# Varying a minibinder against a tautomerase family protein

The target is a tautomerase family protein from Bacteroidota.

Target sequence: MPFVQIFIPEGTVAEEKKALSAAVHESLVNVFRIPQDDFFQVVRTVPAEDLFYADSYLGIQHSAKLVYVHITAREGRSPDLKKALYKAIAGAIAANTGFSINDVIIVLSENSGDNWSFGQGIGQYMQ

Starting binder, the first reference: GFIWIRLPADITKEEIEENKEELIKQLNSDEPNKSFIIAVDSDDPELVKAGEELQKIIKDFAEENDYKEVAFDLAKDEEDGEITYFFFGYIKK

The predicted pose of the binder on its target:
Amino acid sequence: MPFVQIFIPEGTVAEEKKALSAAVHESLVNVFRIPQDDFFQVVRTVPAEDLFYADSYLGIQHSAKLVYVHITAREGRSPDLKKALYKAIAGAIAANTGFSINDVIIVLSENSGDNWSFGQGIGQYMQ
Amino acid sequence: GFIWIRLPADITKEEIEENKEELIKQLNSDEPNKSFIIAVDSDDPELVKAGEELQKIIKDFAEENDYKEVAFDLAKDEEDGEITYFFFGYIKK
């Protein structure tokens, strides 16, 4: 089950927030093959003065209309599957929102099943 | 909109044709901007070719309808001896 955090500039309307959330989730469902109902996300707007980014990085130009996507997932997926996920998310965001594909920044963090608790203080993957 | 299509390894030719028909219907919806993922859960050349044909339908549609921003890409994944090809991208007016 992935946990998703999405950070975007203030002024993003509710419809666009929904489109961002769906773009990430559908990509996870279809590429990482998670169940459709494994849906755990936080979408946060951030004042422009609190968003820091390089204007240009590794040949990519960034603008103030950027989106940070942080995904925490269980380890074990291949590098090729991760590459597919990044492309799917970026394309889905570009197609379904006003964000440029250049402004989609993704960080995937992985951990073992020992690092998850879904309620009651229980480590469900440790049972 | 989002278009996703999965071709399992045991998919029939009739089911592949149904996927092509459904894809054309989705492309013609009133939401012009689409992202897509076509997953082929096989390395069988005929099934991989079916995935390619589905992507070509999207490419041809985008050309015929003057889409200005398009991307098409391919990835292969192998996990526990099982192979999946992903054909993905987006089309945007």

All structures and effects on binding described here are computed predictions, not laboratory measurements.

## 1. Binder position 88

The first variant changes phenylalanine 88 to asparagine, removing a ring that rests against the target's Ala84 and Lys87. The mutation leaves the design an equally good binder in the prediction, so the reference stays. Asn88 hydrogen bonds to the backbone of Ala84, which may offset the lost packing.

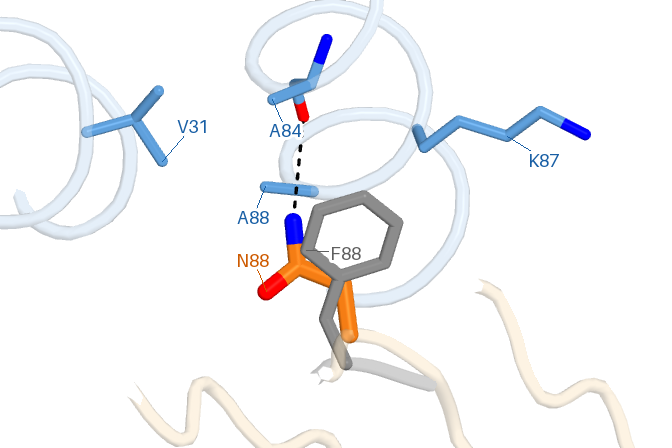
Phenylalanine 88 (gray) to asparagine (orange), with target Val31, Ala84, Lys87 and Ala88 in blue. The close-ups each come from a single predicted structure, whose polar contacts are dashed; the description keeps to bonds found in a majority of the models.

## 2. Binder positions 34 and 77

Next come lysine 34 to methionine and aspartate 77 to tyrosine. Lys34 grazes target Ala95, while Asp77 hydrogen bonds to target Ser78 and touches Leu81. Together, these strand mutations leave predicted binding about as it is, and neither is kept. Met34 remains peripheral, and Tyr77 lies against target Asp80 and Leu81, perhaps trading a hydrogen bond for packing of similar value.

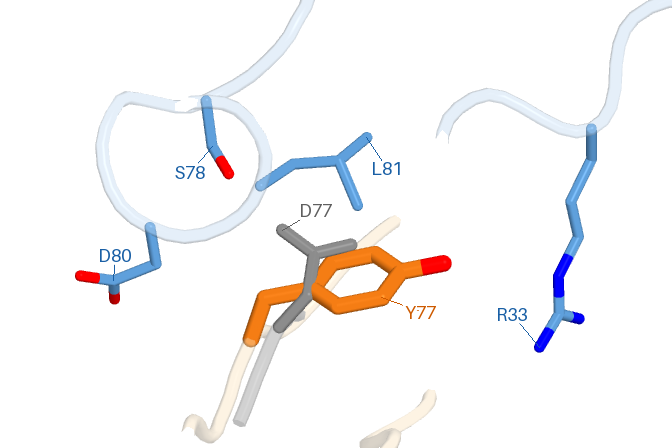
Aspartate 77 to tyrosine, with target Arg33, Ser78, Asp80 and Leu81.

## 3. Binder position 92

Lysine 92 to serine shortens a side chain that touches target Ala94 and hydrogen bonds to the backbone of Ala94 and Thr97. The binder with this mutation is a far weaker predicted hit than the reference and is dropped. Ser92 makes no lasting contact, probably because it cannot reach those backbone oxygens.

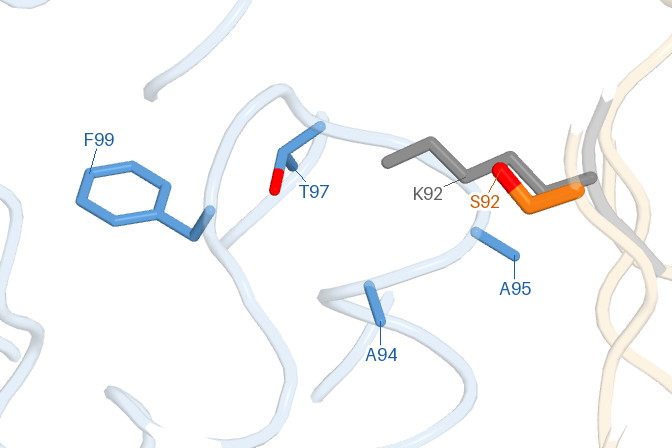
Lysine 92 to serine, with target Ala94, Ala95, Thr97 and Phe99.

## 4. Binder position 33

The binder's loop residue Asn33 only brushes target Ala95 and Asn96. If we change asparagine 33 to isoleucine, we see much looser predicted binding, so asparagine stays. Ile33 has no stable target contact, and packing shifts elsewhere, with binder Ile37 leaving target Ala88. The local contacts do not explain so large a loss; the loop's shape may depend on asparagine.

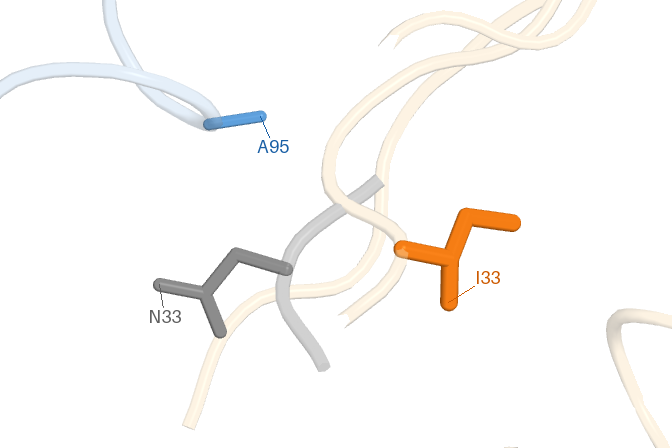
Asparagine 33 to isoleucine, with target Ala95.

## 5. Binder position 6

Arginine 6 to glycine removes a side chain that hydrogen bonds to the backbone of target Asn30 and lies against target Arg33. This leaves the modelled binder about as good, and the reference holds. Gly6 loses those contacts, but relief from having positive charges side by side may compensate.

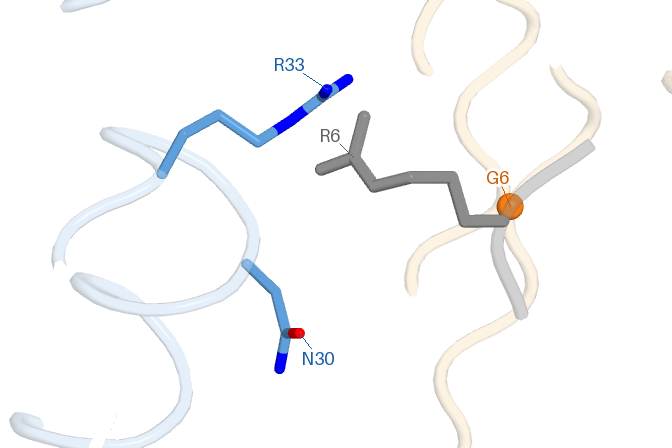
Arginine 6 to glycine, with target Asn30 and Arg33.

## 6. Binder positions 2 and 76

This variant combines phenylalanine 2 to tyrosine with lysine 76 to glutamate. Phe2 sits against target Ala22, Ala23, Ala92 and Asn96, and Lys76 skims target Asp80. The pair leaves computed binding essentially unchanged and is not retained. Tyr2 gains a hydrogen bond to the Ala23 backbone but loses Ala92, plausibly an even exchange, while Glu76 stays marginal.

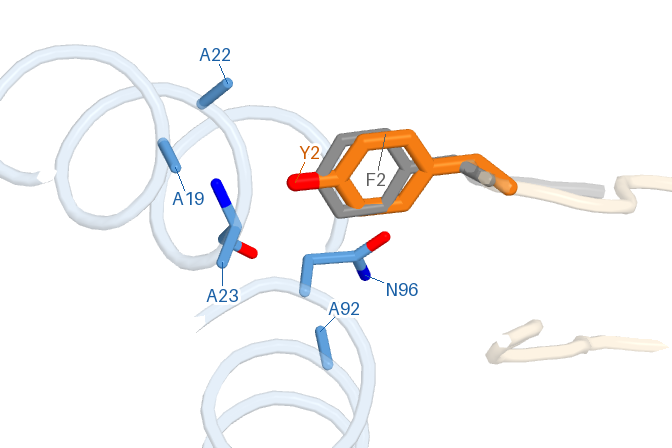
Phenylalanine 2 to tyrosine, with target Ala19, Ala22, Ala23, Ala92 and Asn96.

## 7. Binder positions 6 and 90

Here we change arginine 6 to tyrosine and tyrosine 90 to leucine. Arg6 meets target Asn30 and Arg33, while Tyr90 covers target Gly91, Ala94, Ala95 and Ile101. The binder with both is predicted to be far weaker than the reference and is set aside. It cannot be placed reliably on the target, so its contacts are unknown. Losing the ring at 90 may matter, but the mutations' effects cannot be separated.

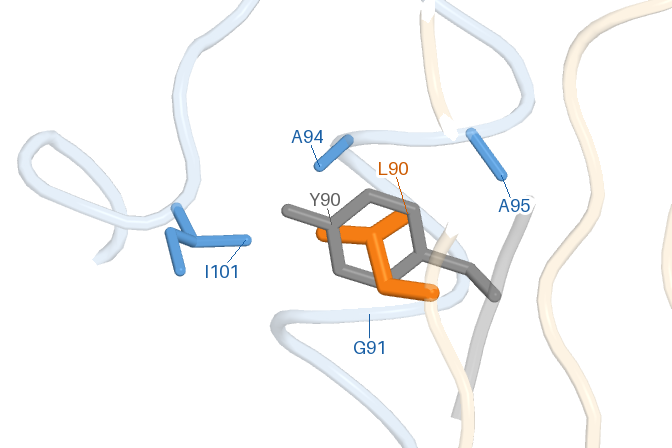
Tyrosine 90 to leucine, with target Gly91, Ala94, Ala95 and Ile101.

## 8. Binder position 34

The binder's Lys34 has only a glancing contact with target Ala95. If we mutate lysine 34 to arginine, predicted binding holds steady, and the reference is unchanged. Arg34 keeps the charge and the same faint contact, so the target probably sees little difference.

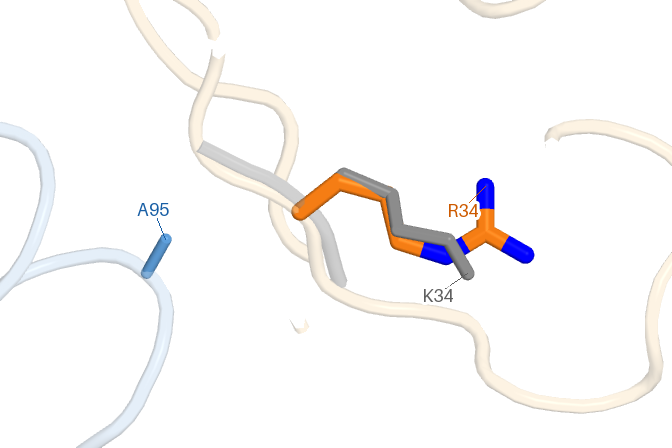
Lysine 34 to arginine, with target Ala95.

## 9. Binder positions 41 and 90

Aspartate 41 to glutamate accompanies tyrosine 90 to isoleucine. Asp41 forms a salt bridge from a loop to target Arg33, and Tyr90 spans target Gly91, Ala94, Ala95 and Ile101. These mutations leave a weaker predicted binder and are discarded. Glu41 preserves the salt bridge, whereas Ile90 reaches only Gly91 and Ala95. Reduced coverage is a plausible cause, though the glutamate may also contribute.

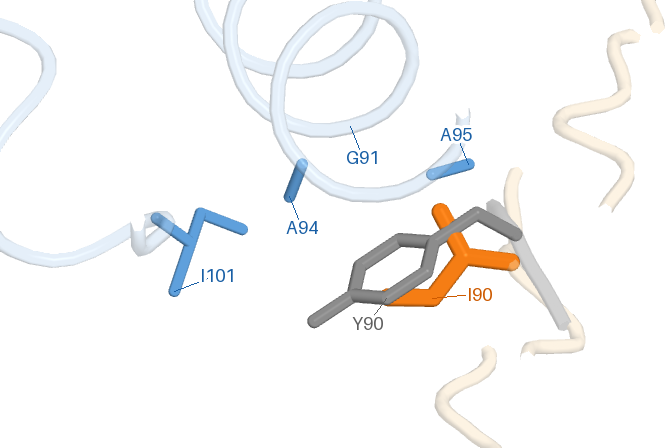
Tyrosine 90 to isoleucine, with target Gly91, Ala94, Ala95 and Ile101.

## 10. Binder position 92

Lysine 92 to phenylalanine removes the amine that bonds to the target backbone at Ala94 and Thr97. This fourth-strand mutation greatly weakens modelled binding, so lysine stays. Phe92 settles on target Gly91, Ala94, Ala95 and Ile101, while binder Tyr90 loses Gly91 and Ala94. The new ring cannot replace the hydrogen bonds and appears to compete for a patch already covered.

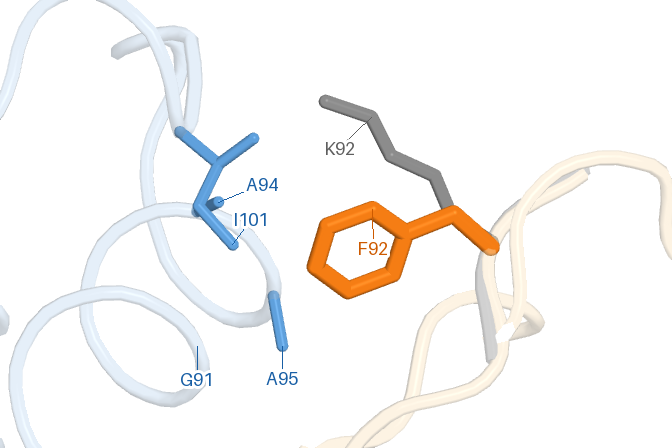
Lysine 92 to phenylalanine, with the old binder overlaid on the new pose beside target Gly91, Ala94, Ala95 and Ile101.

## 11. Binder position 76

Lysine 76 to glutamate now appears alone, at a site that hardly reaches target Asp80. The binder with this charge reversal is a comparable predicted hit and does not replace the reference. Glu76 is similarly remote, which suggests that charge here matters little.

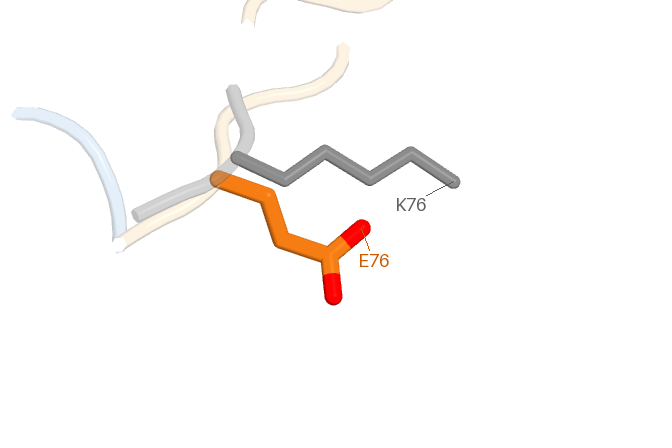
Lysine 76 to glutamate, with no target residue near enough to draw.

## 12. Binder position 4

On the binder's first strand, Trp4 leans against target Asn30. If we change tryptophan 4 to asparagine, we see tighter predicted binding, and this variant becomes the reference. Asn4 still touches Asn30 and now hydrogen bonds to both it and target Glu26. A small amide seems to suit this polar stretch of helix better than a bulky ring.

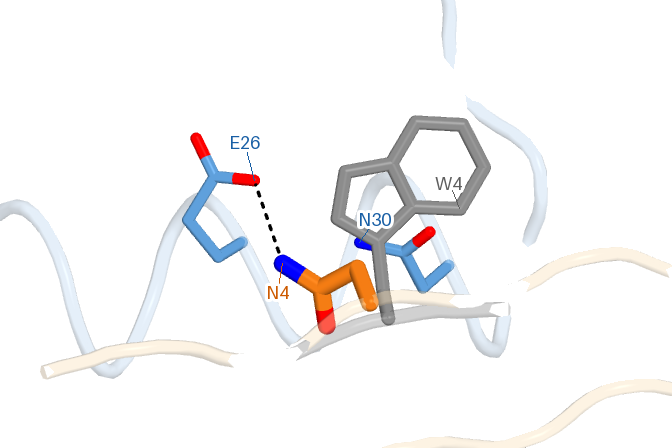
Tryptophan 4 to asparagine, with target Glu26 and Asn30.

## 13. Binder positions 39 and 75

We next change alanine 39 to serine and alanine 75 to isoleucine. Ala39 has no consistent target contact, and Ala75 just reaches target Ala84. Enlarging these strand residues strengthens predicted binding, and both join Asn4 in the reference.

Ser39 hydrogen bonds to target Arg33, which loses its bond to binder Thr84, and Ile75 fits against target Asp80, Lys83 and Ala84. Either or both may help by reaching surface that alanine leaves unused.

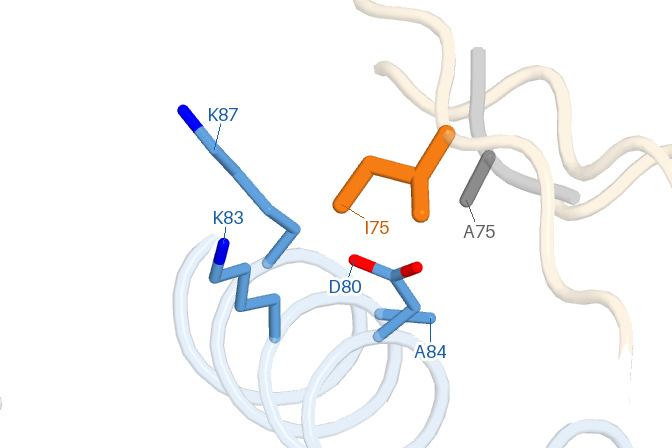
Alanine 75 to isoleucine, with target Asp80, Lys83, Ala84 and Lys87.

## 14. Binder position 34

Lysine 34 to valine revisits the light contact with target Ala95. It leaves an equally good predicted binder and is not carried forward. Val34 only skims Ala95, as methionine and arginine do, suggesting that this side chain contributes little.

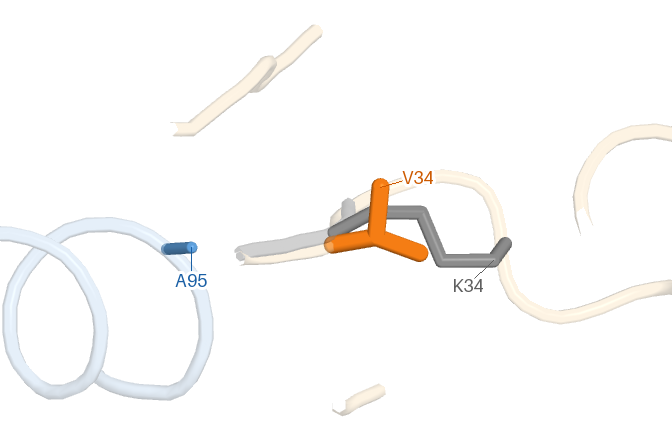
Lysine 34 to valine, with target Ala95.

## 15. Binder position 35

Serine 35 to valine replaces a residue that touches target Ala92 and hydrogen bonds to Asn96. The binder with valine is computed to be far weaker than the reference, which keeps serine. Val35 contacts target Gly91 and Ala92 but has no hydroxyl for Asn96. Binder Phe2 also loses Asn96, and binder Asn4 its bond to target Glu26, so the added bulk may disturb the wider fit.

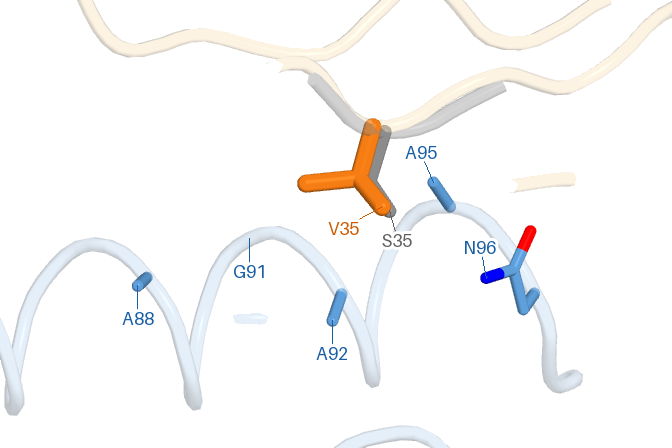
Serine 35 to valine, with target Ala88, Gly91, Ala92, Ala95 and Asn96.

## 16. Binder position 90

The binder's Tyr90 lies across target Gly91, Ala94, Ala95 and Ile101. If we change tyrosine 90 to serine, predicted binding loosens, so tyrosine remains. Ser90 scarcely reaches Gly91 and Ala95, and binder Lys92 no longer rests against Ala94. These small target residues probably form a shallow surface that a broad ring covers best, consistent with the leucine and isoleucine variants.

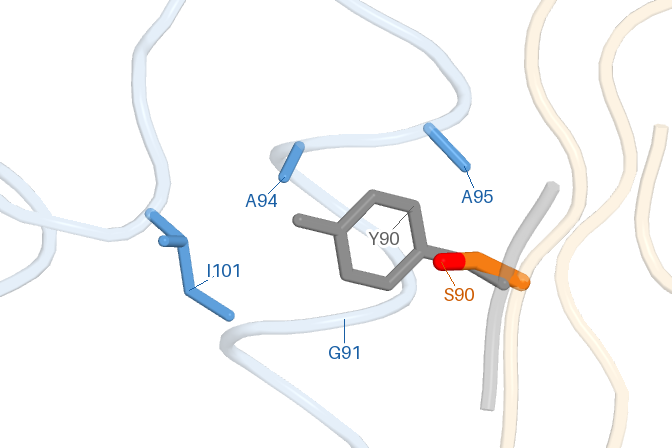
Tyrosine 90 to serine, with target Gly91, Ala94, Ala95 and Ile101.

## 17. Binder position 88

Phenylalanine 88 to leucine replaces a ring that now contacts target Ala84, Lys87 and Ala88. This fourth-strand mutation strengthens predicted binding and enters the reference. Leu88 touches only Ala84, while binder Ile37 gains target Val31. Since asparagine is tolerated in the earlier reference, the ring seems dispensable; leucine may let its neighbours settle while keeping the site nonpolar.

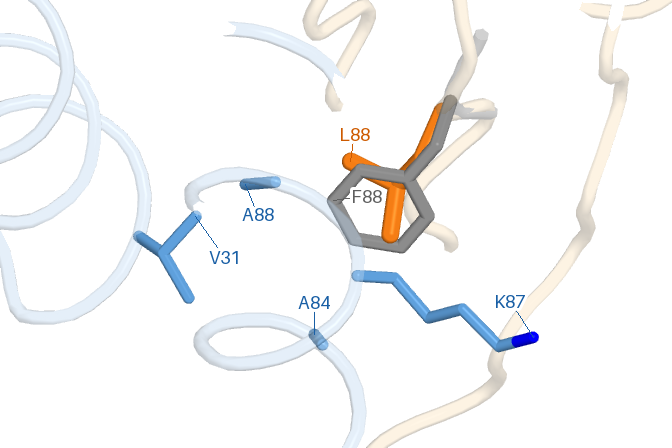
Phenylalanine 88 to leucine, with target Val31, Ala84, Lys87 and Ala88.

## 18. Binder positions 86 and 92

This variant pairs phenylalanine 86 to histidine with lysine 92 to tyrosine. Phe86 nestles against target Val31, Leu81 and Ala84, and Lys92 bonds to the target backbone at Ala94 and Thr97. The binder with both is a far weaker predicted hit, and the reference stands. Its placement is too uncertain to assign contacts. Added polarity on a hydrophobic patch, loss of the lysine, or both could be responsible.

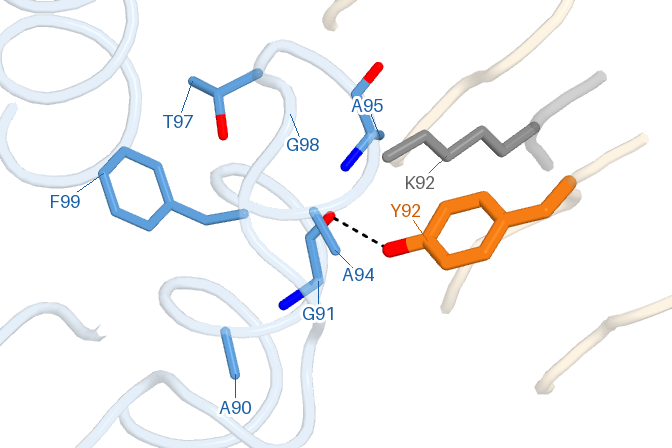
Lysine 92 to tyrosine, with target residues including Gly91, Ala94, Ala95 and Thr97.

## What the predictions favor

The best design carries tryptophan 4 to asparagine, alanine 39 to serine, alanine 75 to isoleucine and phenylalanine 88 to leucine. It is predicted to bind far better than the start, with a confidently modelled interface.

Final sequence: GFINIRLPADITKEEIEENKEELIKQLNSDEPNKSFIISVDSDDPELVKAGEELQKIIKDFAEENDYKEVAFDLIKDEEDGEITYFFLGYIKK

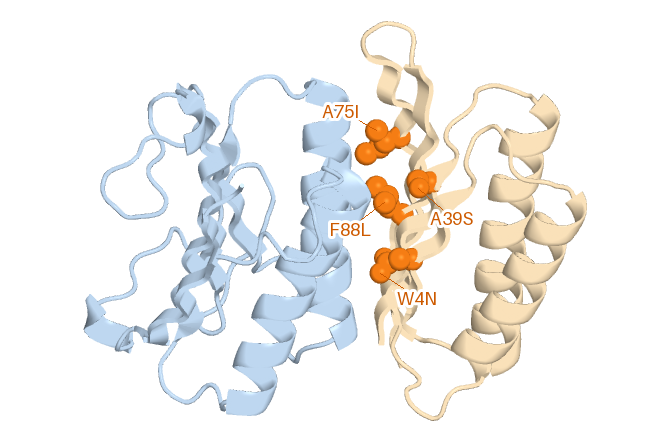
The final complex, with the target pale blue, the binder pale orange and side chains that differ from the start as orange spheres.

Around the target helix ending at Asn96, the predictions favor a binder with a broad ring at 90, a lysine at 92 to reach backbone oxygens, and a small hydrogen-bonding serine at 35. They also favor keeping asparagine in the binder's loop at 33, for reasons the contacts leave unclear.

Opposite target Glu26, Asn30 and Arg33, the favored design offers polar partners: asparagine at 4, serine at 39 and an acid at 41. Its nonpolar packing comes from aromatic rings at 2 and 86, isoleucines at 37 and 75, and leucine at 88. The support for binder Ser39 and Ile75 applies to them as a pair.

Binder positions 6, 34, 76 and 77 tolerate some change without predicted gain. The predictions argue against giving up the ring at 90, shortening Lys92 or making it aromatic, and placing branched hydrophobic side chains at binder positions 33 and 35.